Shaping a minibinder against a Devosia phosphohydrolase

The target, a phosphohydrolase from Devosia: MTMSRFWLTTSSGRAFDFANPKPEMVSLDDIVHHLSRENRWYGNIETASFTVAQHTLIAASACRLVSSRPYALLHDAPEYVTRDLATPWKLWLMDQGADVVGLECRILHEAIYPAFNLPLPSQAILDDVDQADQVALATEYRDIVKGKHPDWRPEAVPLPARIKFMAQPKVEEAFRKALEGALRPFGALAA

The starting design, a 65-residue minibinder: MSEIDKVIEKYEKADKTKKHKIYYEYFLDNGQYYNFDEEIINEILEPPTPEEFREWLRENDLEEN

Modelled complex:
Amino acid sequence: MTMSRFWLTTSSGRAFDFANPKPEMVSLDDIVHHLSRENRWYGNIETASFTVAQHTLIAASACRLVSSRPYALLHDAPEYVTRDLATPWKLWLMDQGADVVGLECRILHEAIYPAFNLPLPSQAILDDVDQADQVALATEYRDIVKGKHPDWRPEAVPLPARIKFMAQPKVEEAFRKALEGALRPFGALAA
Amino acid sequence: MSEIDKVIEKYEKADKTKKHKIYYEYFLDNGQYYNFDEEIINEILEPPTPEEFREWLRENDLEEN
Repeated sequence: MTMSRFWLTTSSGRAFDFANPKPEMVSLDDIVHHLSRENRWYGNIETASFTVAQHTLIAASACRLVSSRPYALLHDAPEYVTRDLATPWKLWLMDQGADVVGLECRILHEAIYPAFNLPLPSQAILDDVDQADQVALATEYRDIVKGKHPDWRPEAVPLPARIKFMAQPKVEEAFRKALEGALRPFGALAA
Repeated sequence: MSEIDKVIEKYEKADKTKKHKIYYEYFLDNGQYYNFDEEIINEILEPPTPEEFREWLRENDLEEN
């Protein structure tokens, strides 16, 4: 039970070790708790909050395959311990030799997916989640992002619908419901 | 009446839940409509106004006929 020096505790009191991510370190309650309290866009938002949990609900709603839903809901789940780092932050760190993206991928594949009995997604699911994620990003840019620079905009077409503000308890409840529903067929949830 | 005009007429008459189904059918281009939880959709998204939906259809090249 030796932890590396790269560990932290999650809301359930579990330890998560970045150097050795394992499925027994993961819980649905922790993912729901942390992702519904983690703001996107590094705070460059019009509303009081806009969380990773709400983002994943929007992305899941934009998937074309039913089989994509658990993967869309969990695609940013490593952020419950790594936090939501803006893309230029990740790029800077990668340029300096820190494989942040590789670590997020390891957490997802070695800890999160196995914790919920999820197989690795097919290429069709990966492509569907990626397009849905781009739709969610474009919709957020239109409706949530406060400061916008004229030299950049997302290329994806946003949803026709507008994002509604959700208070934290509401987004937590909605995310838990969606995630439990999507994961139930895989048989890893407590009865 | 144009194809867009026909779509907007149907959309205007729809209740909120049906409005979500209508614009999602146009957004999802493979003929499948979404079957994500309707209560969650209603909580996270507000359907476009008819004018917003008309503009979206125009920008995304809905073909006439």

The site on the target combined a helical face around L57, I58 and S61, a long loop from V157 to M166, and basic residues including R64 and K177. Every structure and binding outcome here came from computation, not experiment. Each step altered the baseline, the best design up to that point, and substitutions always refer to the binder.

Step 1. With L45I+P47A, engagement with the target was predicted to be severely impaired. The binder's loop residue L45 had rested on target L159, A161 and I163; isoleucine traded L159 for R162, while position 47 still only grazed A161. Binder Y24 also lost target S61. Branching near the backbone may have fitted poorly, though removing the proline could also have mattered.

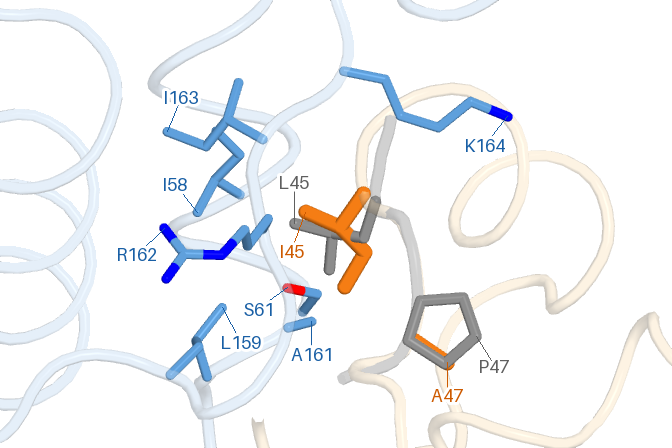
L45I+P47A near target L159, A161, R162 and I163, with old side chains gray, new ones orange and target residues blue. Dashes in these pictures mark polar contacts in a single prediction; the discussion ignores those that don't recur across predictions.

Step 2. I'd call L28F neutral for predicted binding. On the binder's second helix, leucine had lain against target R64, and phenylalanine reached A62 as well. There seemed to be room for a ring but little reward, so leucine stayed.

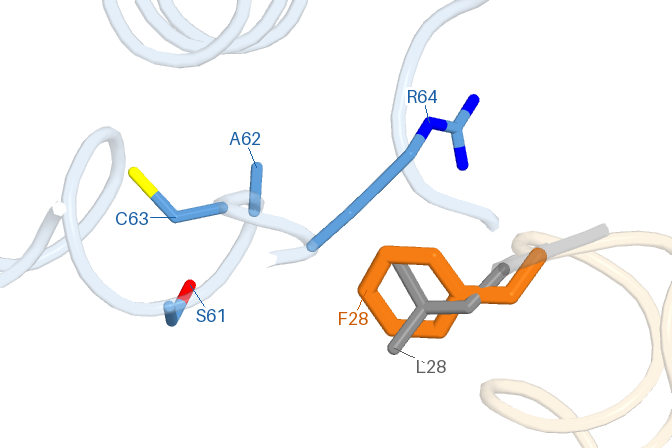
L28F beside target A62 and R64.

Step 3. Benchmarked against the baseline, L45F ranked lower for predicted binding. Phenylalanine kept leucine's partners and added target I58, so the contacts alone didn't explain the drop. Perhaps this hydrophobic spot suited leucine's shape better than a rigid ring.

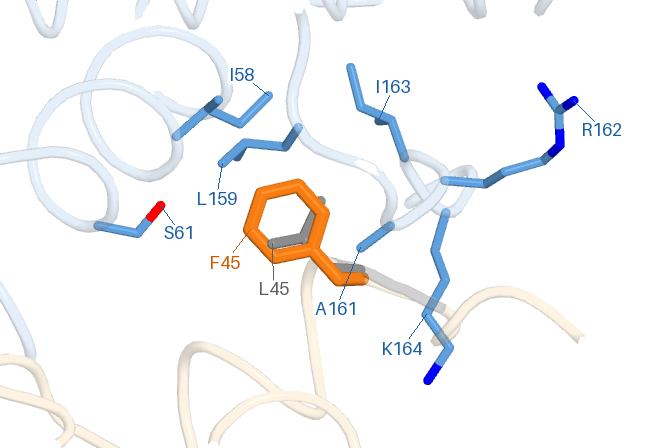
L45F among target I58, L159, A161 and I163.

Step 4. What Y24H+N42H did to predicted binding was leave it about as it was. In the second helix, histidine 24 gave up tyrosine's packing on target S61 and L159 but hydrogen-bonded to the S61 backbone. Position 42 kept its bond to target K164, made through the backbone and so plausibly indifferent to the side chain. Neither substitution was retained.

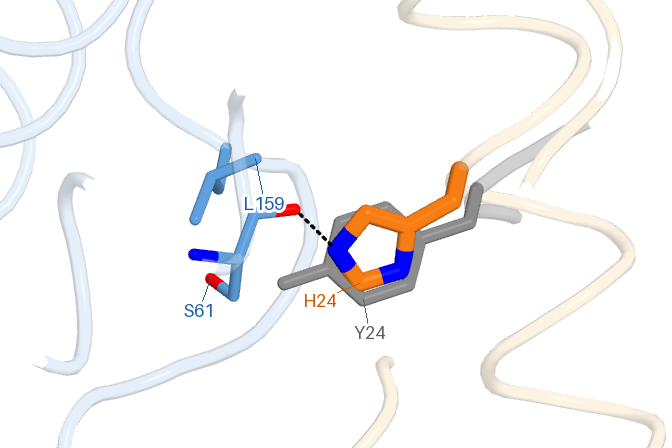
Y24H next to target S61 and L159.

Step 5. Judged against the baseline, the modelled hold of D29E+E39W was much looser. In the third helix, tryptophan replaced a salt bridge to target K177 with packing on A174 and K177. Loop position 29 went from brushing target R64 to no stable contact, and binder Y24 lost S61. The lost charge pair was one possible cause.

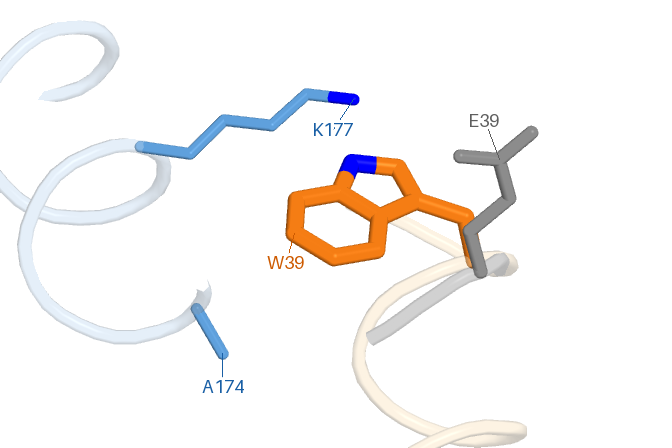
E39W beside target A174 and K177.

Step 6. I'd flag Y23Q+I40D as probably far looser than the baseline. Glutamine 23 stayed on target P160 and A161, adding a hydrogen bond to the latter's backbone. Aspartate 40 gave up isoleucine's packing on target A178 and paired with K177, while binder E39 lost that same partner. The new salt bridge may merely have displaced an old one, at the price of hydrophobic surface.

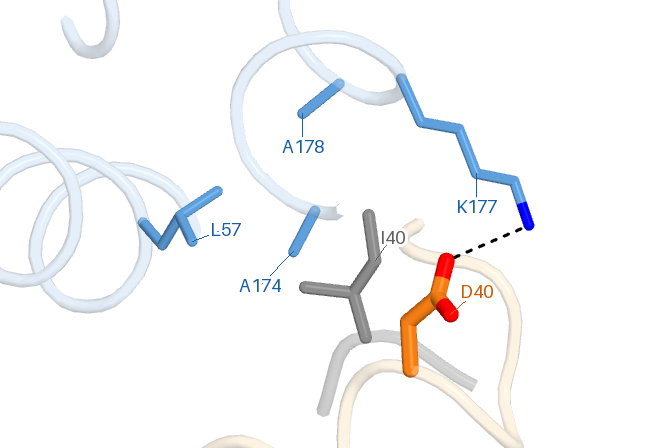
I40D near target L57, A174, K177 and A178.

Step 7. When the binder took on E43N+P48L, its predicted engagement was impaired. Position 43 remained peripheral. Leucine 48 kept proline's contacts with target P160 and A161 and added R162 and a backbone hydrogen bond to P160, but binder Y24 again lost S61. Proline's stiffness may have helped position this binder loop.

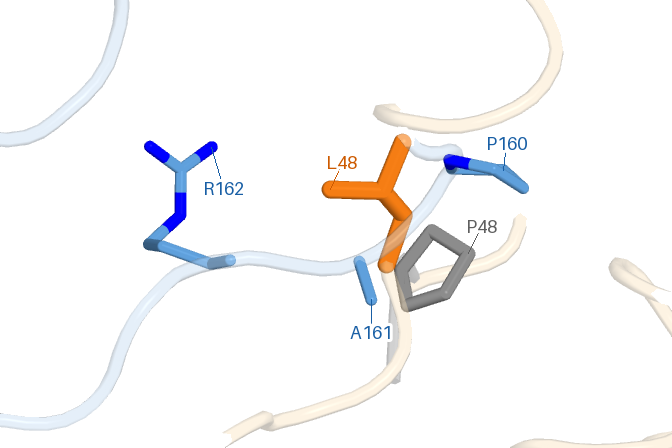
P48L against target P160, A161 and R162.

Step 8. I'd call F36L+I44L a winner for predicted binding, and it became the baseline. Loop leucine 36 kept target A60, S61 and R69 but released L57 and A178. Leucine 44, in the third helix, preserved isoleucine's packing on L57, I58 and M166 and its backbone bond to K164. Binder L28 and I40 picked up target A62 and A174, respectively. The helices may have settled more comfortably, but neither substitution could be credited alone.

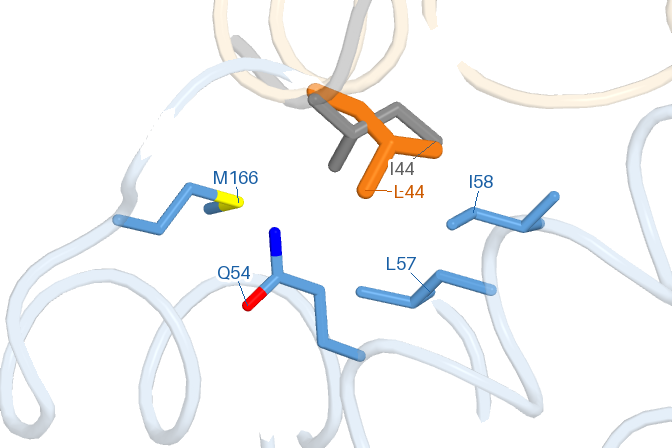
I44L among target Q54, L57, I58 and M166.

Step 9. Set against the new baseline, D37E ranked lower for predicted binding. Aspartate in this binder loop had formed a salt bridge with target K177, whereas glutamate found no lasting partner. The charge was unchanged, so side-chain length apparently mattered.

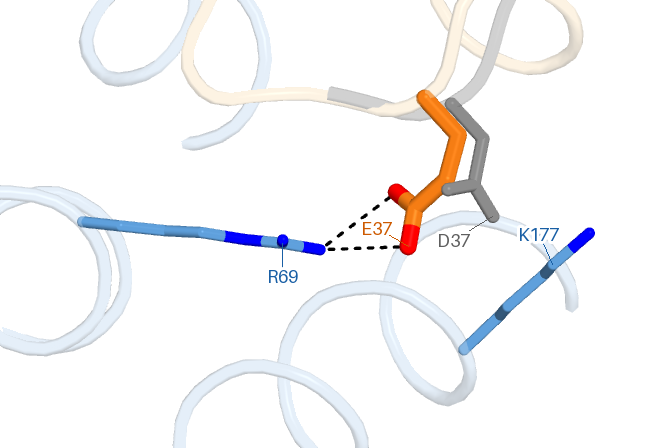
D37E near target R69 and K177.

Step 10. What D29G did to predicted binding was strengthen it, and it was carried forward. Aspartate 29 had by now formed a salt bridge with target R64; glycine gave that up, while binder I40 gained target L57. Glycine can adopt backbone angles that other residues resist, so it may have eased the turn out of the second helix.

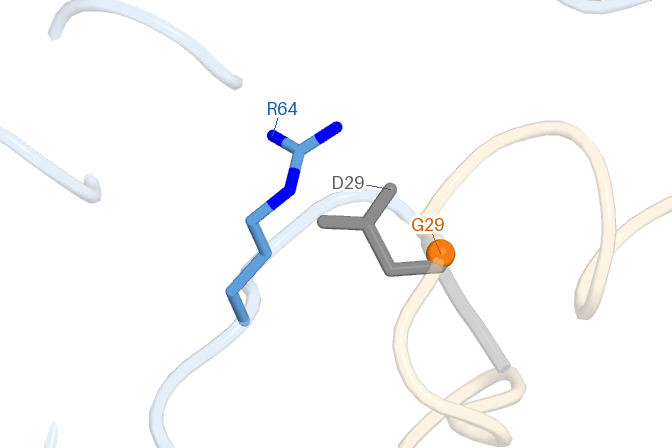
D29G beside target R64.

Step 11. Next to that baseline, the computed hold of L28G+L44V was far looser. Glycine 28 lost leucine's packing on target A62 and R64 and its backbone bond to R64. The shorter valine 44 no longer reached target I58, and binder Y24 came away from S61 and L159. Both substitutions removed hydrophobic bulk, and both residues are poorer helix formers than leucine.

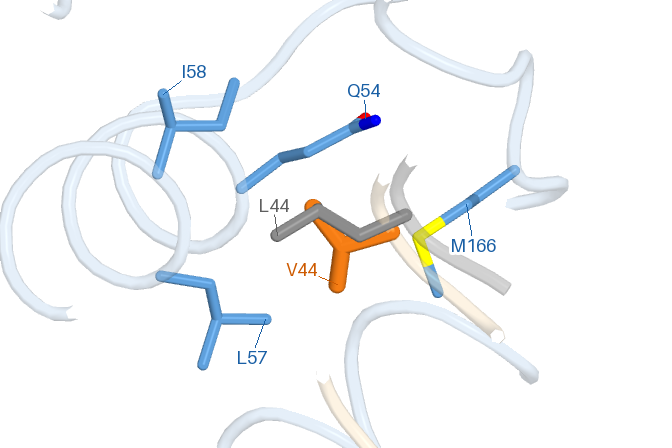
L44V among target Q54, L57, I58 and M166.

Step 12. I'd flag Y24N+P47W as probably looser than the baseline. Asparagine 24 scarcely reached target S61, losing tyrosine's hydrogen bond and packing, including that on L159. Tryptophan 47 settled on target P160 and A161, where proline had made little contact. That gain perhaps failed to offset the loss at 24.

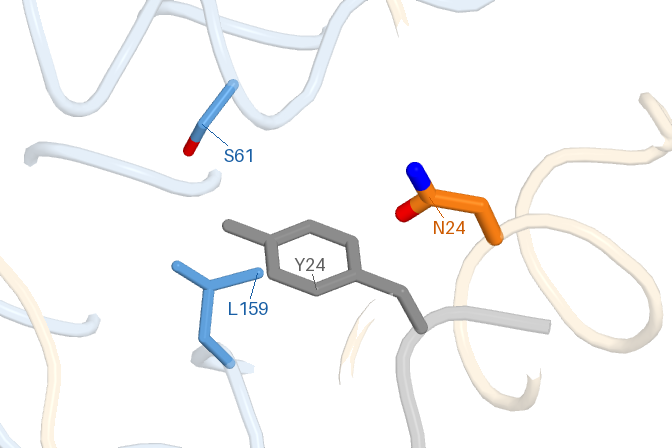
Y24N next to target S61 and L159.

Step 13. With F27Y+L36M, engagement was expected to be impaired. F27, in the binder's second helix, had spread across target V135 and V157 through P160; tyrosine gained A62 but lost V157, P158 and P160. Methionine 36 kept leucine's partners, target A60 and S61. A hydroxyl unwelcome on that nonpolar patch seemed the likelier cause.

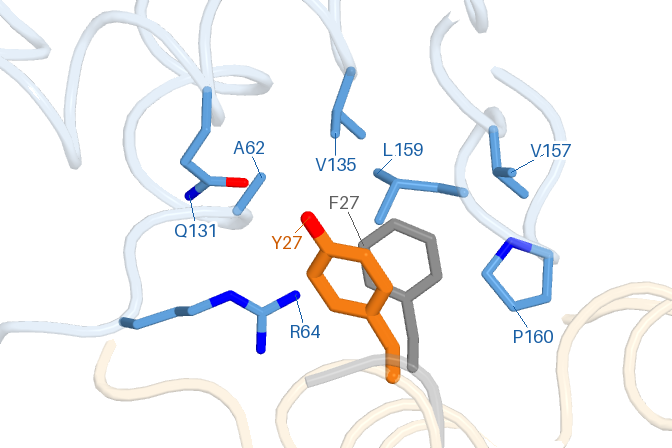
F27Y among target A62, R64, V135, V157, L159 and P160.

Step 14. I'd call E43I+L45D a heavy loser for predicted binding. Binder E43 had paired with target K170, and L45 had sat on L159, A161 and I163. The variant could not be placed reliably, so its contacts were unknown. Burying a charge in leucine's hydrophobic seat would plausibly have been costly.

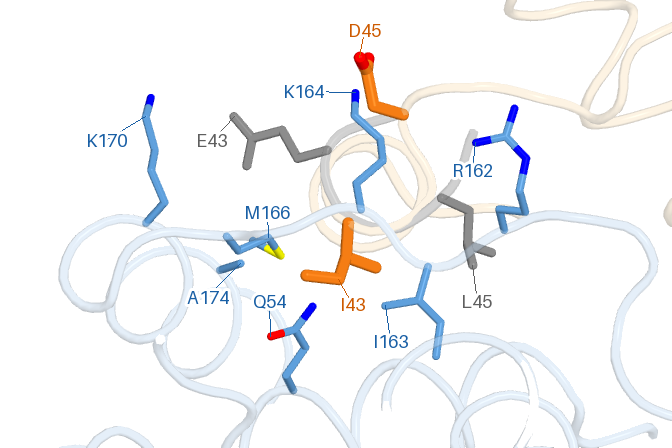
L45D+E43I, laid onto the earlier design's pose, near target I163, K164, M166 and K170.

Step 15. Benchmarked against the baseline, Y34K+L44I ranked lower for predicted binding. Loop tyrosine 34 had leaned on target S61; lysine merely skimmed V66 and R69, bringing positive charge toward an arginine. Isoleucine 44 kept leucine's contacts. The decline fitted a preference for leucine there, but Y34K could equally have caused it.

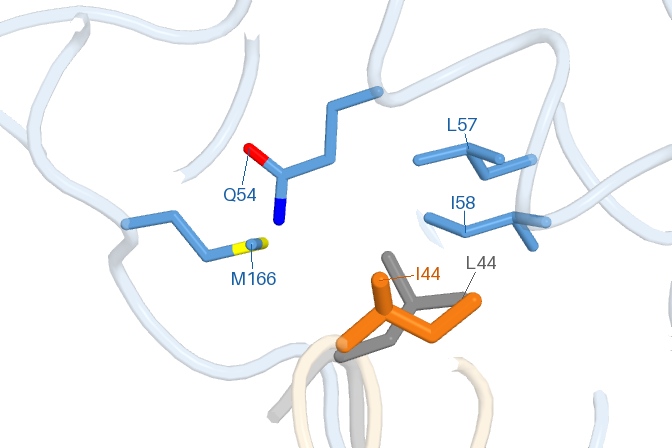
L44I among target Q54, L57, I58 and M166.

Step 16. What Y23F did to predicted binding was weaken it sharply. Without its hydroxyl, this second-helix ring shifted from target P160 and A161 to L159 and P160, and binder F27 lost V135 and V157. Tyrosine had shown no hydrogen bond to the target, so the size of the drop was hard to explain; it may have helped align the neighbouring rings.

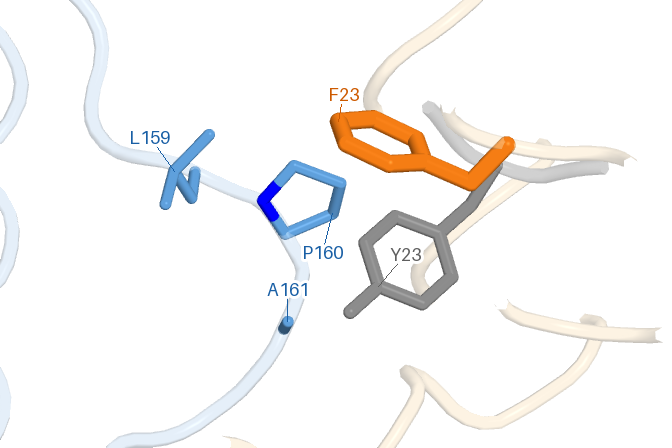
Y23F against target L159, P160 and A161.

Step 17. Judged against the baseline, the modelled hold of E43W was neither firmer nor looser. Tryptophan exchanged the salt bridge to target K170 for packing on M166, K170, E173 and A174. The trade seemed roughly even, and glutamate stayed.

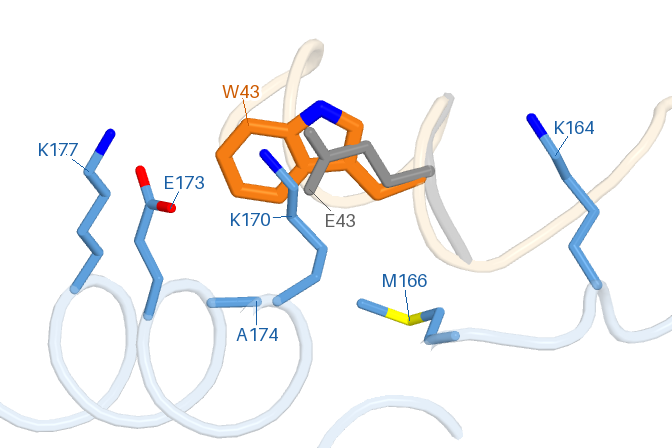
E43W beside target M166, K170, E173 and A174.

The best design was therefore the one from step 10, carrying D29G+F36L+I44L and predicted, with a confidently modelled interface, to bind better than the start: MSEIDKVIEKYEKADKTKKHKIYYEYFLGNGQYYNLDEEIINELLEPPTPEEFREWLRENDLEEN

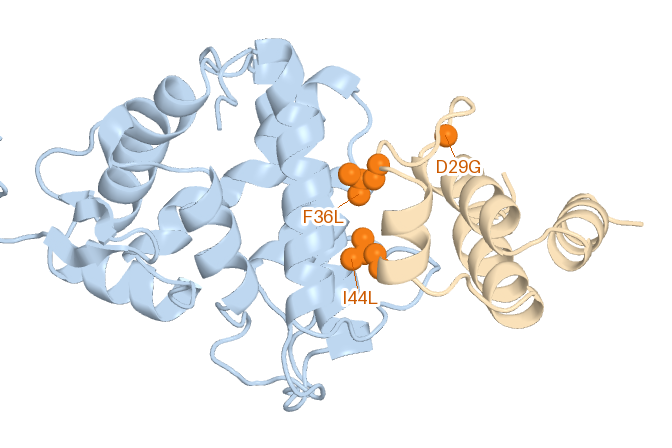
The whole final complex, with the target pale blue, the binder pale orange and the side chains that differ from the start as orange spheres.

So what did this target want? The predictions favored closely fitted nonpolar surfaces: binder Y23, F27 and L45 against the target loop around L159 to A161, and L36, I40 and L44 on the helical face around L57 to S61. Binder positions 42, 44 and 46 held target K164 and R162 through backbone hydrogen bonds. The predictions also favored a ring at 24 able to hydrogen-bond to target S61, short acidic D37 alongside E39 facing target K177, and glycine at 29, while binder positions 28 and 43 tolerated aromatic side chains.

They argued against replacing L45, removing the hydroxyl of Y23 or lengthening D37. More tentatively, since these came in pairs, they disfavored charges at hydrophobic positions, a hydroxyl at 27 and smaller side chains at 24, 28 and 44. Extra contacts alone were a poor guide to predicted binding.